Student: The target is the YD repeat-containing protein from Antricoccus suffuscus.

Target sequence: MRTADTDATYYRTAATMAYPCGRLLRVTDDGTLAVYDQQQWRALGRAADVPDGAHAITAREASERVGQNA

Starting minibinder: SLNNLRKLTKAIPQDASIMSKDELIKNFKRLAKLARGEKRIQKAVKKFLKKVKKVPEKDMYKMRKESKKFTKKVLKEVEKLMN

A model of the two together, with the target as the first chain:
Amino acid sequence: MRTADTDATYYRTAATMAYPCGRLLRVTDDGTLAVYDQQQWRALGRAADVPDGAHAITAREASERVGQNA
Amino acid sequence: SLNNLRKLTKAIPQDASIMSKDELIKNFKRLAKLARGEKRIQKAVKKFLKKVKKVPEKDMYKMRKESKKFTKKVLKEVEKLMN
């Protein structure tokens, strides 16, 4: 299963009560923003609007986050 | 009270631009409930919730952007009341 890609940019959003560790985002080369939800990447569209307070993380960190949510 | 305003601040979604339609509806319903003591805020939230409900999921791109702007406005209003 390929859950993270070195050609994409990954972000972690700020903590909320519903998501105390934030949410995982991916922006692929074509500019498509997706959020990782229920073991799947849900595409949100191009011209991505990353939430305020999100910050970039490495592909390794993203892969670890996906593996922990199995 | 100040405790209720703090609860409102925490309930305002910071990540509305990445939420599904169902998540937006759920969050704005909760926000309207928590805003019962702030009539202007509650009215604005209920009005915006009606707008969200009318948009099909396939057309939600613009509504997520509008929701981000709306949540920033609500946060500013709550912060003014806390000062």

All structures and effects on binding here are computed, not measured.

What happens with the binder edits I18A and R64W?

Tutor: Predicted affinity is lower. In the starting design, binder loop residue I18 nestles against the target's R23, L25, L44 and P51, while R64, in binder helix 4, only grazes L44. The variant cannot be placed reliably on the target. Alanine may leave that largely nonpolar patch uncovered, though either edit could be responsible.

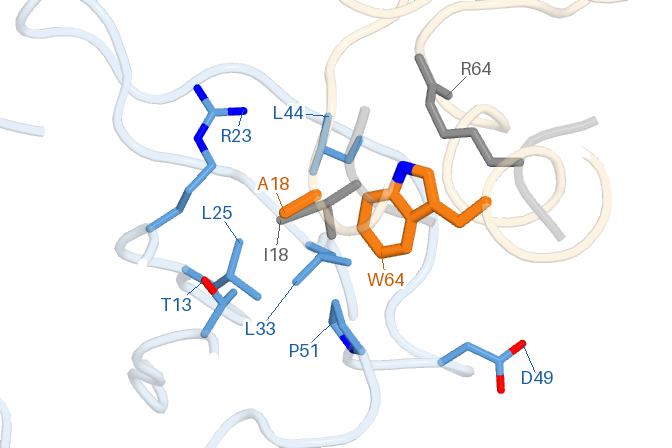
I18A and R64W near target R23, L25, L44 and P51, with old side chains gray, new ones orange and target residues blue. These views use one predicted model apiece and draw its polar contacts as dashes; the description keeps to bonds found in a majority of the models.

Student: What about I18Y with Y61L?

Tutor: This pair is expected to hurt. Binder Y61, in helix 4, only skims target L44, R46 and A47, so I18 has more to lose. Tyrosine may fit its patch poorly, but the variant's placement is too uncertain to tell.

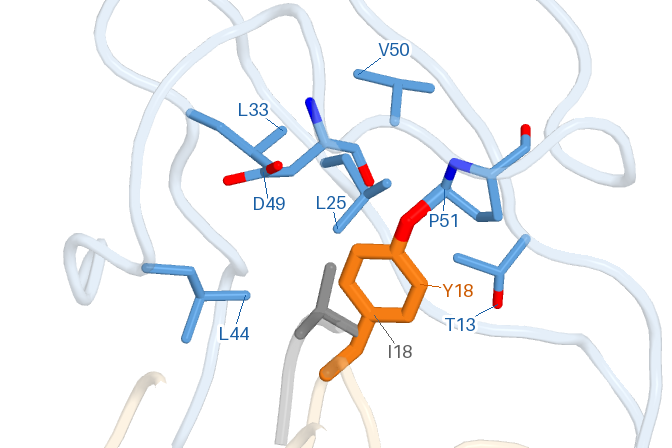
I18Y beside target L25, L44 and P51.

Student: And S17E with E23A?

Tutor: The calculation disfavors it. Binder loop residue S17 rests on target D49 and hydrogen-bonds to its backbone. Binder E23, in helix 2, forms a hydrogen bond with target Y19 and a salt bridge with target R23. No dependable arrangement emerges for the variant. Plausibly, glutamate is repelled by D49, while alanine cannot supply E23's polar bonds.

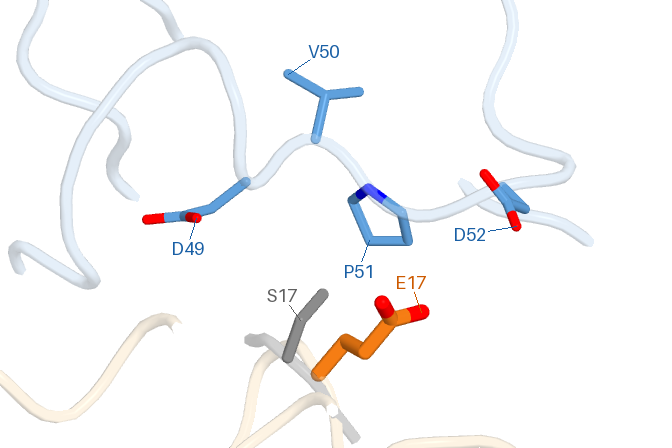
S17E beside target D49, P51 and D52.

Student: How does D15N fare?

Tutor: It is less likely to bind, by the model. D15, in binder helix 1, only brushes target Y19, R23 and P51, and the variant has no clear binding position. Losing a negative charge near R23 might matter, but such faint contacts do not explain the result.

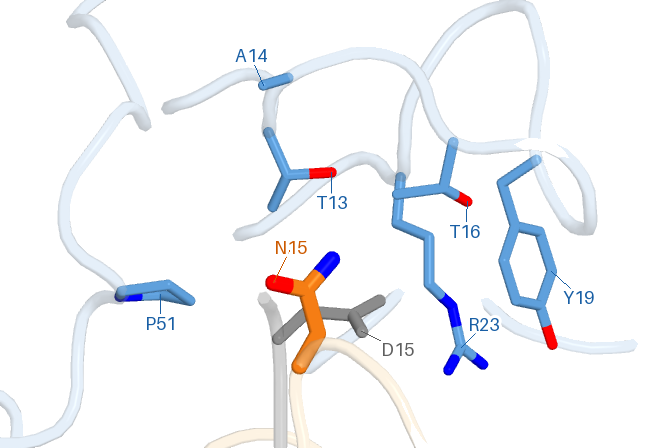
D15N near target Y19, R23 and P51.

Student: What do I18S and R30K do?

Tutor: They lower predicted affinity, and the complex becomes uncertain. R30K keeps the charge of a helix 2 residue that hardly reaches target M17. The likelier cause is small, polar serine replacing isoleucine against target L25 and P51, although the edits are not separated.

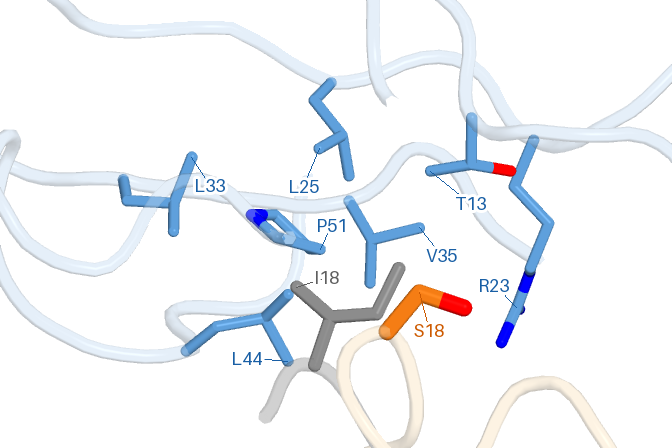
I18S facing target R23, L25, L44 and P51.

Student: What about E23K alone?

Tutor: It is expected to hurt. Binder E23 lies near both the target's positive R23 and its negative D37, so a charge reversal could in principle go either way. The variant finds no convincing placement, which suggests that pairing with R23, perhaps with the bond to target Y19, outweighs relieving repulsion from D37.

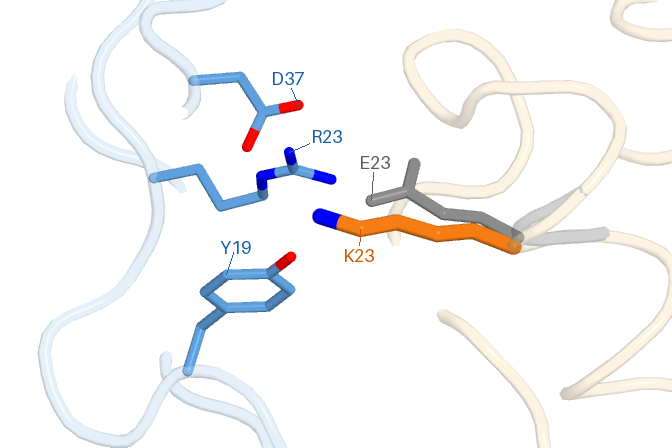
E23K, laid onto the earlier design's pose, with target Y19, R23 and D37.

Student: And Y61S?

Tutor: Predicted affinity is essentially unchanged, so the starting design remains the incumbent. Serine keeps only a faint touch on target L44. Binder R64 now leans on L44 but also approaches the like-charged target R42. The tyrosine ring appears to contribute little.

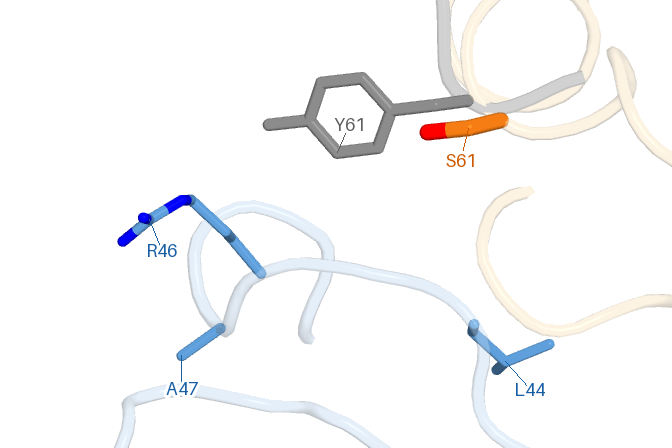
Y61S near target L44, R46 and A47.

Student: How about E23L with K65D?

Tutor: That variant is disfavored by the calculation, and its position on the target is unresolved. Leucine cannot reproduce E23's bonds to target Y19 and R23. Binder K65, in helix 4, lies against target D49, where aspartate would bring like charges together. Either change could be costly.

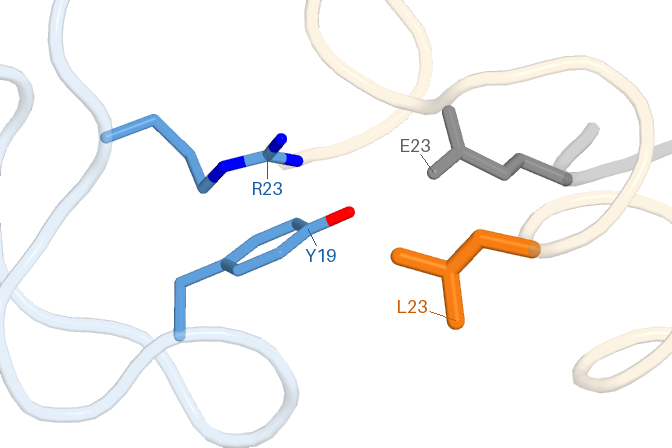
E23L beside target Y19 and R23.

Student: What does Y61R do?

Tutor: Predicted affinity is higher, and this variant becomes the incumbent. Where tyrosine only skimmed the surface, arginine lies along target R46 and forms a salt bridge with target D49. Since serine made little difference here, the gain probably comes from adding a long, positive side chain that reaches D49.

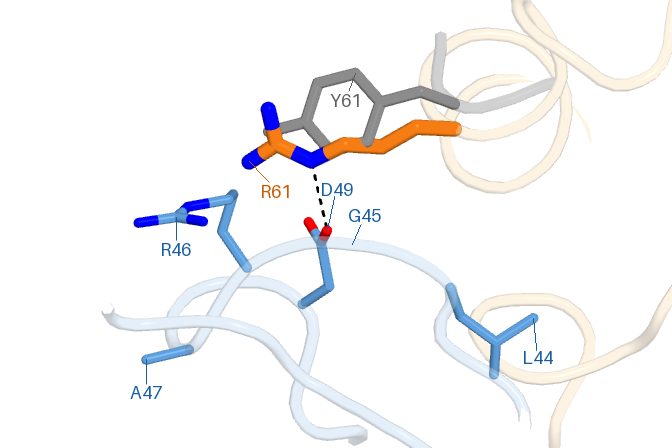
Y61R with target L44, R46 and D49.

Student: With R61 carried forward, what about I18M and R64H?

Tutor: The variant is far less likely to bind, by the model, and has no trustworthy placement. In the incumbent, binder R64 rests against target L44 and hydrogen-bonds to its backbone. Histidine may be too short for that, and flexible methionine may fill I18's patch less snugly than branched isoleucine.

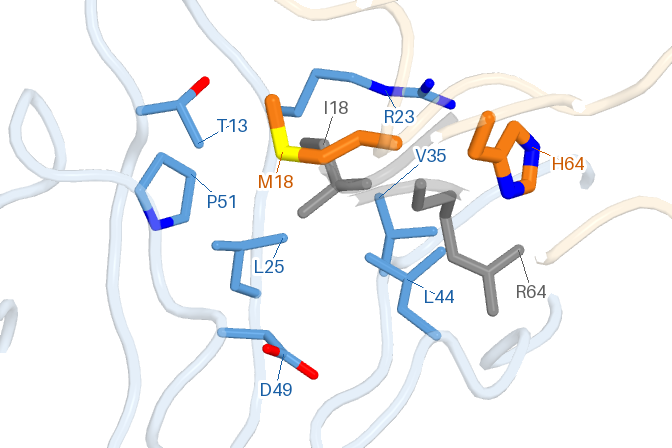
I18M and R64H near target R23, L25, L44 and P51.

Student: And I18A by itself?

Tutor: Predicted affinity is much lower. The model no longer settles on a binding position, and here the edit is isolated. Trimming isoleucine to a methyl group presumably gives up its packing against target R23, L25, L44 and P51, which points to binder I18 as an anchor.

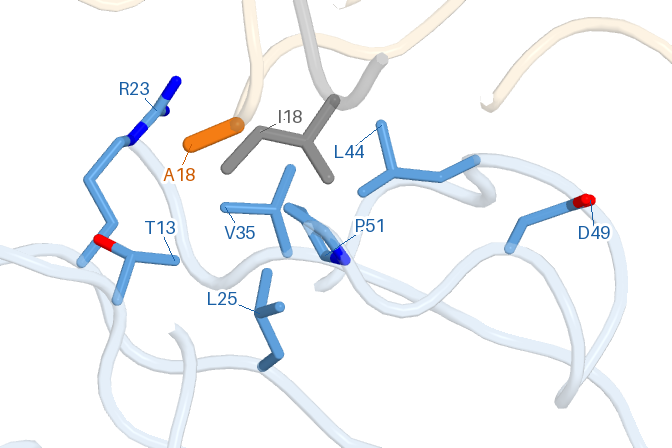
I18A facing target R23, L25, L44 and P51.

Student: What happens with L8F and A11S?

Tutor: They are expected to help, and both enter the incumbent. Neither helix 1 position held a steady contact before. Now binder F8 lies against target M17 and A18, a nonpolar surface suited to an aromatic ring, and binder S11 meets target T16.

Elsewhere, binder D15 engages target T16 and Y19, and binder S17 regains its packing against D49. Binder I18 loses target L44, and binder E23 loses bonds to target Y19 and R42. Recruiting helix 1 seems to outweigh those losses, though neither edit can be credited alone.

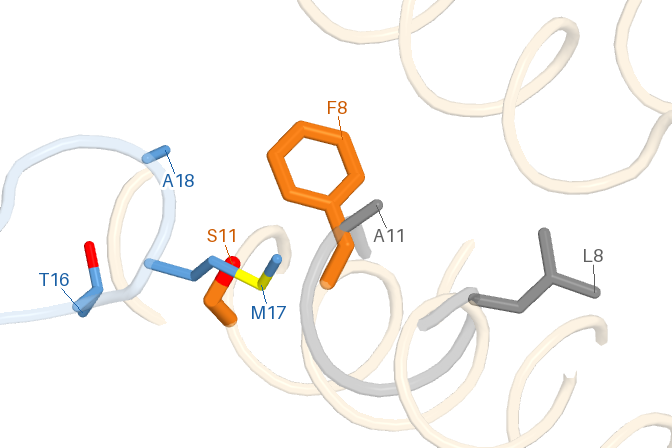
A11S and L8F near target T16, M17 and A18, with the old binder laid onto the new pose.

Student: How do I18Y and R64F fare?

Tutor: The calculation disfavors them. Binder I18 now sits against target R23, L25, V35 and P51, with its backbone hydrogen-bonded to R23. Tyrosine keeps that bond and adds another to target R42, but trades packing on R23 and V35 for target T13 and L44. Binder F64 loses arginine's bond to the L44 backbone. Binder S17 also lets go of D49, although binder E23 recovers its R42 salt bridge. The larger ring may displace the loop, or the loss at position 64 may dominate.

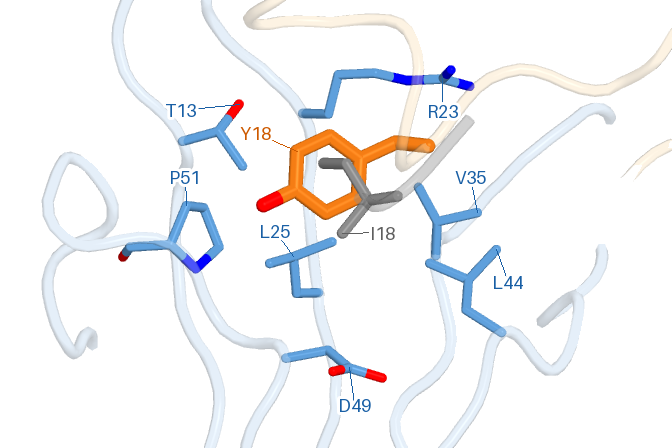
I18Y among target T13, R23, L25, V35, L44 and P51.

Student: What about P13K with E23D?

Tutor: Predicted affinity is much higher, making this the incumbent. Position 13, in binder helix 1, has no lasting target contact as either proline or lysine. Binder D23, like glutamate, pairs with target R23 and stays near target D37. The edited residues' own contacts therefore do not explain the gain.

Along helix 1, binder N4 now meets target M17, and binder S11 hydrogen-bonds to the backbone of target M17 and A18, while binder D15 releases T16 and Y19. Proline disrupts helices, so replacing it may let this one seat better, but the edits are not tested apart.

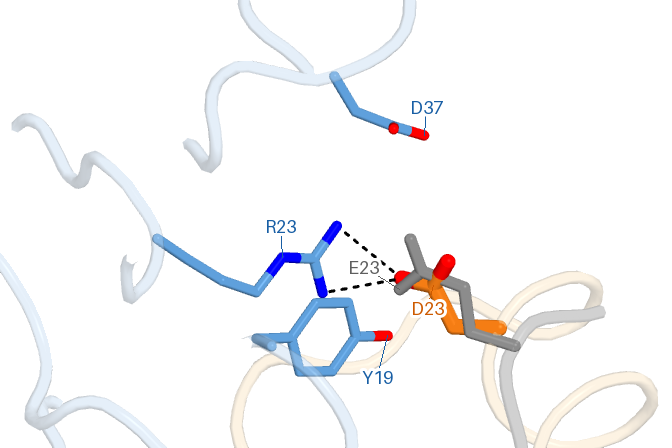
E23D beside target Y19, R23 and D37.

Student: And N4V with R64L?

Tutor: These are expected to hurt a great deal. Valine, in binder helix 1, touches target M17 as asparagine did. Leucine, however, loses both R64's packing against target L44 and its hydrogen bond to that backbone. Binder I18's backbone bond to target R23 and binder R61's packing against target R46 also vanish. Position 64 is the likelier cause, since leucine's side chain is shorter and cannot donate a hydrogen bond.

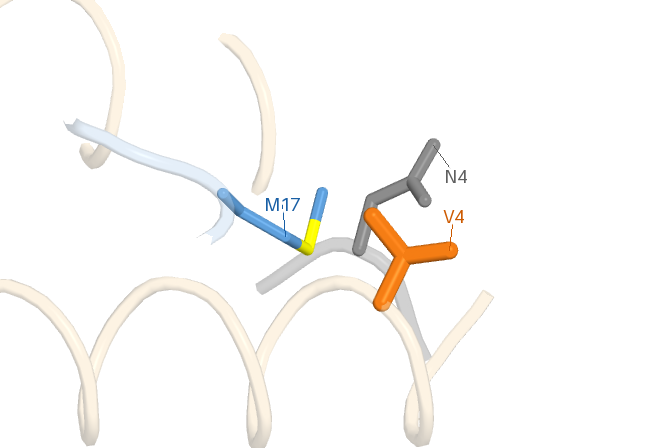
N4V beside target M17.

Student: What do S20N and R61T do?

Tutor: They make binding much less likely, by the model. Binder loop position 20 stays peripheral, grazing target L44 before and R42 as well afterward. Threonine at 61 loses both the D49 salt bridge and the R46 contact. Binder I18's bond to target R23 and binder R64's packing against L44 go too. This fits the earlier evidence for R61, though S20N may contribute.

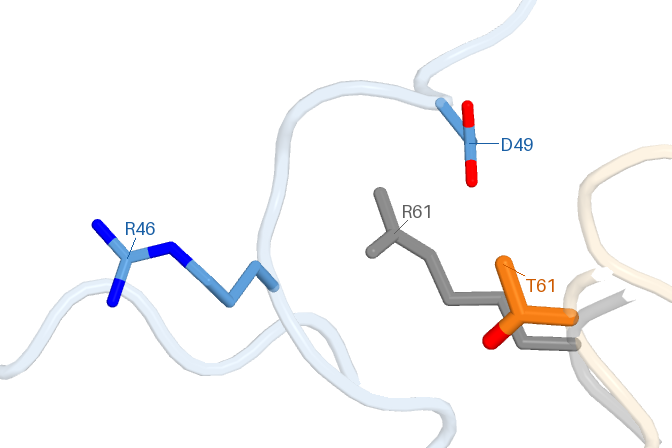
R61T near target R46 and D49.

Student: How about M19F with R30A?

Tutor: The calculation strongly disfavors the pair. In the binder's loop, phenylalanine presses against target Y19, which methionine only brushed, while alanine drops R30's faint contact with target M17 and A18. Binder S11 loses its bond to the M17 backbone and its packing against A18, and binder I18 loses its bond to target R23. Either edit may shift the binder enough to cost more than the new aromatic contact provides.

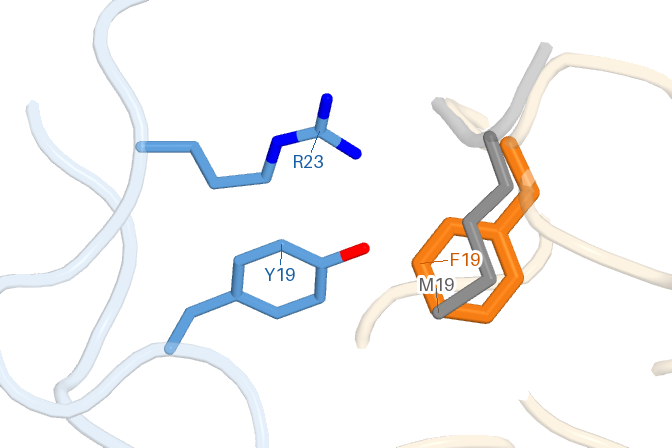
M19F beside target Y19 and R23.

Student: Which design comes out best overall?

Tutor: The incumbent carrying L8F, A11S, P13K, E23D and Y61R. Its predicted affinity is far higher than the starting design's, and its interface is modelled with confidence.

Final sequence: SLNNLRKFTKSIKQDASIMSKDDLIKNFKRLAKLARGEKRIQKAVKKFLKKVKKVPEKDMRKMRKESKKFTKKVLKEVEKLMN

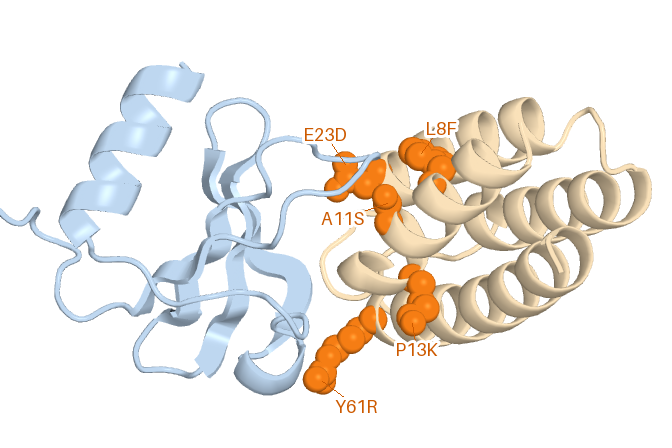
The whole final complex, with the target pale blue, the binder pale orange and side chains that differ from the start as orange spheres.

Student: So what does this target want from a binder?

Tutor: The predictions favor a branched, nonpolar isoleucine at binder position 18, seated against target R23, L25, V35 and P51, with small, polar S17 beside it bonding to the target's D49 backbone. On helix 4 they favor long, positive side chains: R61 for target R46 and D49, and R64 for target L44 and its backbone. On helix 2, they favor an acidic residue at 23 to pair with target R23, while binder N27 hydrogen-bonds to target Y19. On helix 1, aromatic F8 and the hydroxyl of S11 engage target M17 and A18, with binder N4 and K7 also touching M17. K13 and D23 are favored as a pair.

The calculations argue against shrinking I18, reversing the charge at binder position 23 or, at least in the starting design, making the edit D15N. With less certainty, because those edits come paired, they also disfavor tyrosine or methionine at 18, a nonpolar residue at 23, replacing R61 or R64, and gaining a bulky contact at the expense of backbone hydrogen bonds.